Mutating a minibinder against a pentapeptide repeat protein

The target is a pentapeptide repeat-containing protein from Caulobacteraceae.

Target sequence: MSGNAAPSAARRRIDQQELDAICARHDRLWQAKPGGARAVFAWLDLSGLSLVGRNLADADFAAANLIGADLSGAKLDNATFFGADMQDVLLVEAKQRNDT

Starting binder sequence: SLLERVIRQLERELKGDRYTRDEIKVALSKLASDEEVAERLIRDFDRFFERHGIETISREQFIDLLAGALRSDPAALRRFLQ

Predicted complex (target, then binder):
Amino acid sequence: MSGNAAPSAARRRIDQQELDAICARHDRLWQAKPGGARAVFAWLDLSGLSLVGRNLADADFAAANLIGADLSGAKLDNATFFGADMQDVLLVEAKQRNDT
Amino acid sequence: SLLERVIRQLERELKGDRYTRDEIKVALSKLASDEEVAERLIRDFDRFFERHGIETISREQFIDLLAGALRSDPAALRRFLQ
């Protein structure tokens, strides 16, 4: 019954500290500071973690496990969620504008 | 469930170990019963390949991405199977 809800074991679990570090490097990219890198969460397990209020514009969540994650207040312009599992995601006042 | 039926069909029909962008396009054109759903999924995979700068994905990744996309869009899931 839940076999398809059991995602492949390929998704790597990260903790809040690693998540915060990825977001900090992403912040540096948007500030045009050295050491910045776009946030890539593809195929990561972020379930239950907090991204509240983060600037995640252009971030990549492809195939991420976001079950129960909190993205409330996040800026998500041009972020991609292709294939992500977003069950129970909190999105209160999250903002997304997709420019081509 | 509908999604489980789709996944079983994908596992039966997809024989390769890795898939290029073009092979995904061909596979989706054959597997999806609805042309509009197929075309939208093909565009989503094209953007995924471009954004990640990759040439191939594994069979497991292909199924995982497609299952995730259909799980998030029940109307597309229903149209995928007929």

All structures here are computed, and the effect of each sequence change is inferred from the modelled interface rather than measured.

Step 1 makes E4->K + L65->F in the binder, and the predicted effect is strongly negative. E4, in helix 1, has no lasting contact with the target, whereas L65, in helix 4, nestles against the target's W43, A63 and F82. The variant has no reliably modelled binding position. A rigid phenyl ring may not fit where leucine does, although the charge reversal could also contribute. The starting design remains the running best.

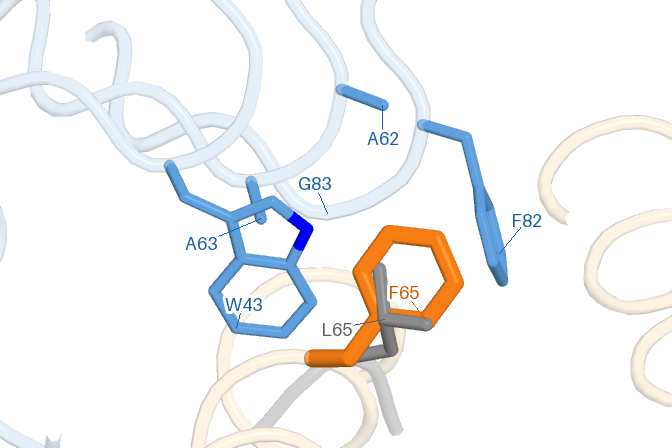
L65->F near the target's W43, A63 and F82, with the old side chain gray, the new one orange and target residues blue. The close-ups each come from a single predicted structure, whose polar contacts are dashed; some don't hold up in repeat predictions, and the text doesn't count them.

Step 2 tries I7->V + G68->K, with a negative predicted effect. I7 makes no steady contact, and G68, in helix 4, only grazes the target's G83 and A84. The variant cannot be placed with confidence. A long, charged lysine may be hard to accommodate so near the target's backbone, but the two mutations are not tested separately. Neither is kept.

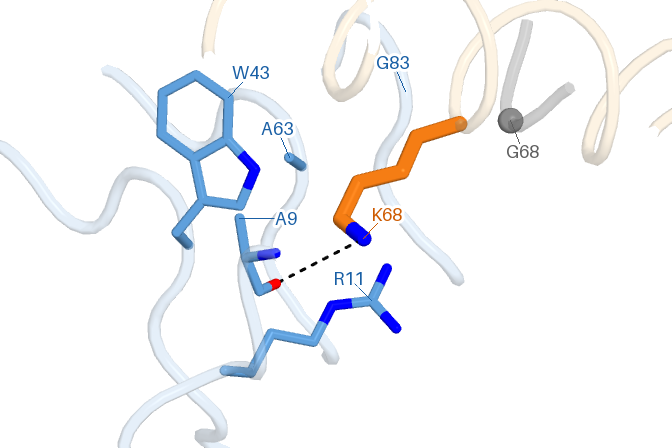
G68->K with the target's R11, W43, A63 and G83.

For step 3, H52->F, the predicted effect is negative. Binder H52, in helix 3, hydrogen-bonds to the target's D60, and after the mutation the docking becomes uncertain. Phenylalanine keeps a ring but has no nitrogen to offer the carboxylate, which suggests that histidine's polarity matters here. H52 stays.

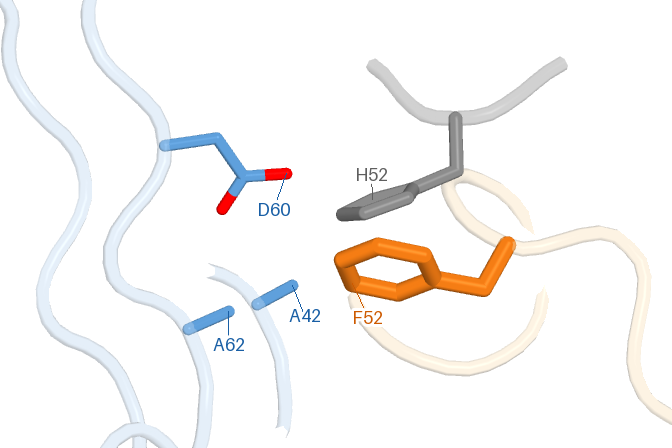
H52->F beside the target's A42, D60 and A62.

Step 4 is R71->W, and its predicted effect is negative too. R71, in helix 4, forms a salt bridge with the target's D85, while the tryptophan variant yields no trustworthy complex. A flexible, positive side chain probably suits this polar spot better than a bulky neutral ring, and arginine is retained.

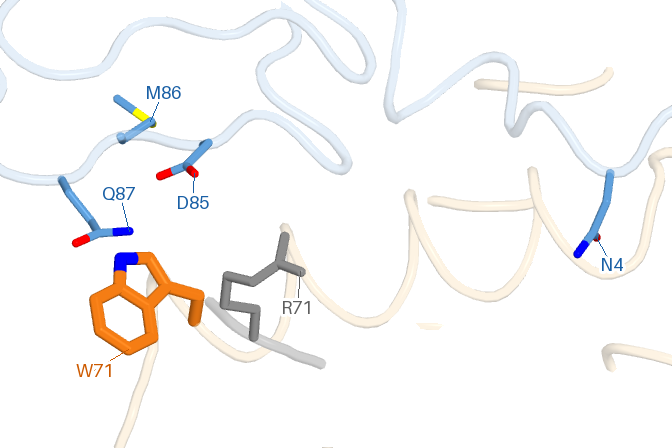
R71->W near the target's D85, M86 and Q87.

Step 5 pairs G68->S + S72->N, and the predicted effect is positive. Where glycine only grazed the target, S68 rests against its G83. S72 just brushed the target's A84, but the longer N72 hydrogen-bonds to that residue's backbone. Small polar side chains plausibly suit this loop because its own small residues leave the backbone accessible. The binder also shifts: F48 gains the target's A63, L65 loses F82, and R51 gives up a hydrogen bond to the backbone of D58. Neither mutation can take sole credit, and both enter the running best.

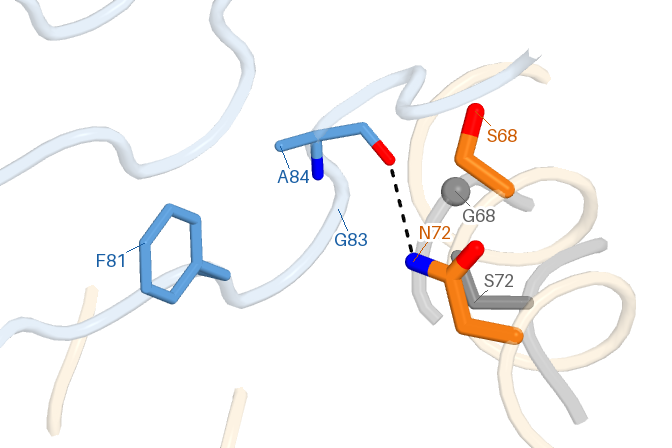
G68->S + S72->N along the target's F81, G83 and A84.

In step 6, H52->W + Q61->N has a strongly negative predicted effect. Beforehand, H52 bonds to the target's D60 and Q61 lies against its W43; afterwards, no dependable arrangement emerges. Tryptophan can donate a hydrogen bond, but it is larger than histidine and presents its donor differently, while asparagine may be too short to reach W43. Either could be responsible, and both are dropped.

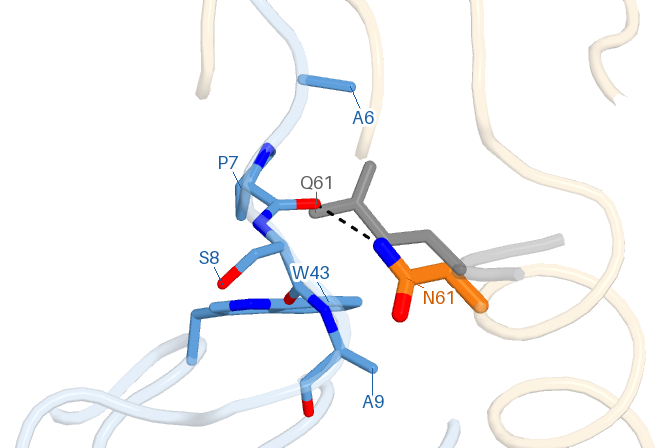
Q61->N with the target's W43 and the stretch from A6 to A9.

Step 7 introduces D44->P + I54->L, for a predicted effect that is strongly negative. D44, in helix 3, leans on the target's F82, and I54 sits in a loop without steady target contact. The variant's placement is unresolved. Proline is the likelier culprit, since it lacks the backbone NH that helical hydrogen bonding uses, but this step alone cannot show that. The pair is discarded.

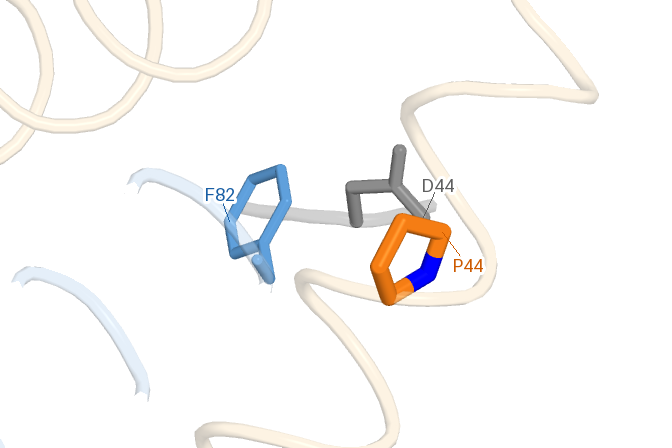
D44->P next to the target's F82.

With R51->E + N72->S in step 8, the predicted effect is negative. R51, in helix 3, has a salt bridge to the target's D60, though it also lies near the like-charged R38. E51 holds no steady contact, perhaps because it faces the acidic D58 and D60. Returning to S72 also removes the bond to the target's A84 backbone. New backbone hydrogen bonds, from binder E55 and T56 to target N4 and A6, apparently do not compensate. The running best is unchanged.

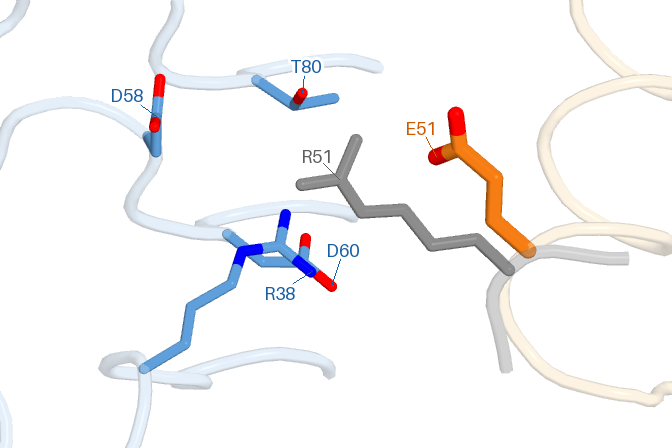
R51->E among the target's R38, D58, D60 and T80.

Step 9 tests D44->Q + E55->Q, and the predicted effect comes out negative. Q44 touches the target's F82 as aspartate did, and loop position 55 makes no steady contact in either form. Binder R51 regains its bond to the D58 backbone and L65 regains F82, while F48 loses A63. These contacts do not explain the outcome. Both mutations remove a negative charge, and neither is carried forward.

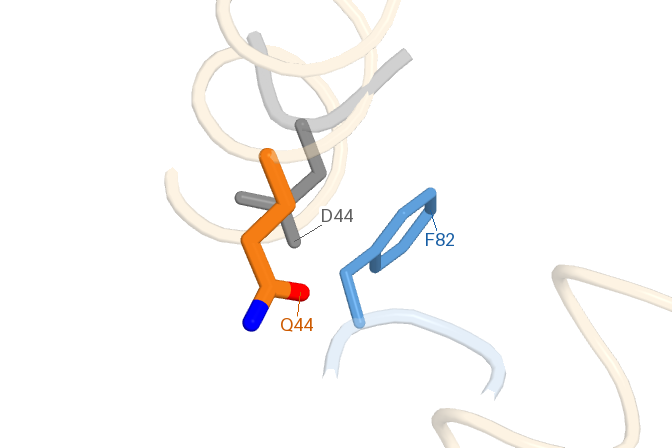
D44->Q beside the target's F82.

Step 10 makes D44->P alone, with a strongly negative predicted effect. In place of a complex with D44 against the target's F82, there is again no convincing one. Proline is therefore sufficient to cause a loss like that in step 7, probably by distorting or stiffening the backbone of helix 3. It is set aside.

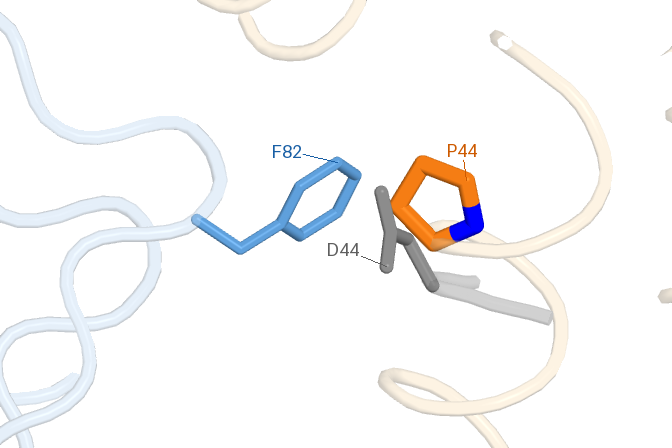
The single mutation D44->P with the target's F82.

The predicted effect of step 11, D44->K, is negative. Lysine still lies against the target's F82. Binder R51 picks up contacts with the target's D58 backbone and T80, S68 bonds to the G83 backbone, and F48 loses A63. Again the contacts give no clear reason. Every replacement tried at 44 removes the aspartate's charge, so that charge, or its role within the binder, may matter. D44 remains.

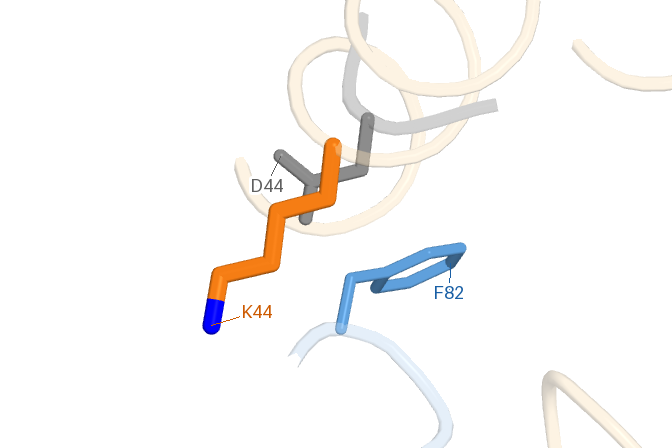
D44->K against the target's F82.

Step 12 is D64->T, and the predicted effect is positive. D64, in helix 4, has a salt bridge with the target's R11. Threonine gives this up, instead touching the target's A9 and hydrogen-bonding to its backbone. Elsewhere, R51 bonds to the target's D58 backbone, H52 meets A42 and L65 recovers F82, while F48 loses A63. Threonine's hydroxyl and methyl groups may hold the target's N-terminal stretch more snugly than a charge pair does, since salt bridges exposed to water often add little. T64 joins the running best.

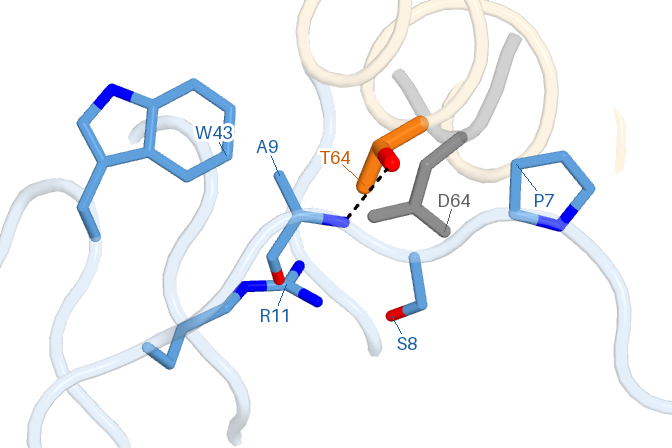
D64->T with the target's P7, S8, A9, R11 and W43.

Step 13 combines F45->H + R71->L, and here the predicted effect is strongly negative. In the running best, F45 presses on the target's F82 and R71 lies along its Q87. The variant has no well-defined position on the target. Histidine makes an aromatic contact more polar, and leucine removes a positive charge near the target's D85, as tryptophan did in step 4. The blame cannot be divided, and both mutations are left behind.

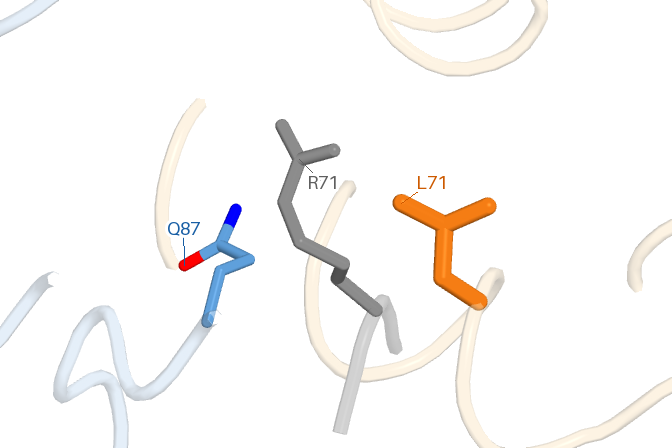
R71->L near the target's Q87, with the variant laid onto the earlier design's pose.

For E60->D + L65->Y, step 14, the predicted effect is strongly negative. Binder E60 touches the target's S8 and A9 and bonds to the S8 backbone, while L65 fits against W43, A63 and F82. No credible docking survives the changes. Aspartate may fall short of S8, and tyrosine may crowd the hydrophobic patch. This echoes step 1, although both aromatic replacements at 65 come with a second mutation. E60 and L65 are retained.

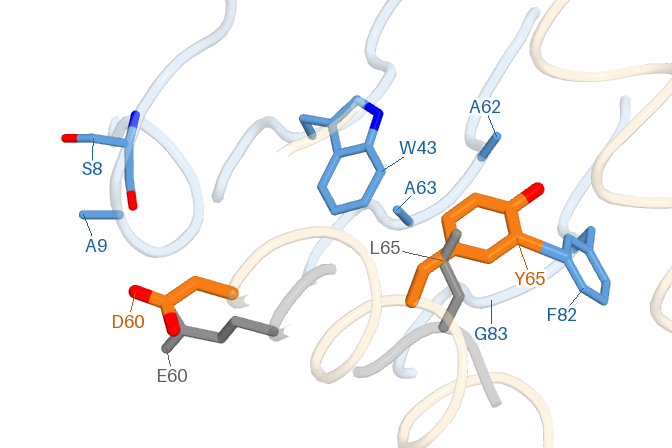
E60->D + L65->Y with the target's S8, A9, W43, A63 and F82.

Step 15 swaps R51->K, giving a negative predicted effect. Arginine bonds to the target's D58 backbone and forms a salt bridge with D60, at the price of lying near R38. Lysine only skims D60 and T80. It may retain the repulsion from R38 without making the contacts that offset it. R51 stays.

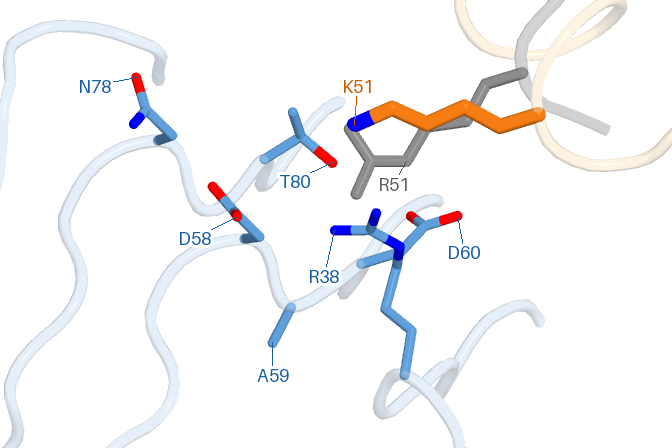
R51->K among the target's R38, D58, D60 and T80.

In step 16, R51->S, the predicted effect is about neutral. Serine makes only glancing contact with the target's D60, so arginine's salt bridge and backbone bond are gone, but so is the like charge near R38. The gains and costs of arginine may roughly cancel, which would also explain why lysine fares worse than serine. The running best keeps R51.

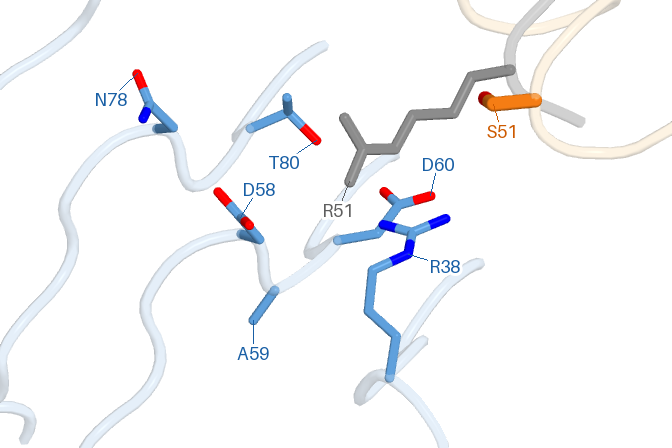
R51->S among the target's R38, D58, D60 and T80.

Step 17 makes E50->D + S68->N, and the predicted effect is positive. Position 50, in helix 3, has no steady target contact before or after. S68 touches the target's G83 and hydrogen-bonds to its backbone and to D85. N68 loses the D85 bond but keeps the backbone one, and spreads across G83, A84 and D85. Binder I63 now meets the target's P7, L65 meets G83 and N72 meets M86, while H52 loses A42. Asparagine's broader fit is a plausible cause, though it is not isolated from E50->D. Both mutations are kept.

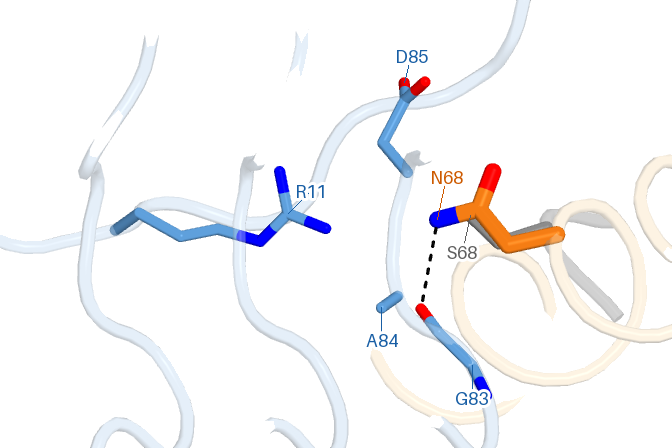
S68->N with the target's R11, G83, A84 and D85.

The best design overall carries E50->D + D64->T + G68->N + S72->N. Its predicted interface is confidently modelled and much better than the starting one.

Final binder sequence: SLLERVIRQLERELKGDRYTRDEIKVALSKLASDEEVAERLIRDFDRFFDRHGIETISREQFITLLANALRNDPAALRRFLQ

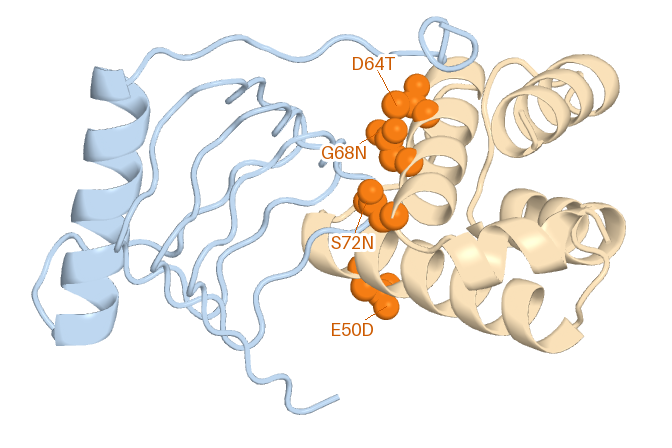
The final complex, with the target pale blue, the binder pale orange and side chains that differ from the start as orange spheres.

The predictions favor a binder whose helices 3 and 4 cover the target's W43, A62, A63 and F82 with hydrophobic side chains. Binder F45, F48, L65 and A69 form this center, flanked by D44 and Q61. Around it, the predictions favor modest polar side chains that bond to the target's loop backbone: threonine at 64 for A9, and asparagines at 68 and 72 for G83 and A84. Histidine at 52 suits the target's D60, and arginine at 71 suits D85 and Q87. Binder I7, E60 and I63 add contact along the target's A6 to A9, while position 51 does about as well with serine as with arginine.

The predictions disfavor proline or lysine at 44, phenylalanine at 52, tryptophan at 71 and lysine at 51. With less certainty, because they are tested only in pairs, they also argue against aromatic rings at 65, histidine at 45, glutamate at 51, tryptophan at 52, lysine at 68, leucine at 71 and shorter side chains at 60 and 61.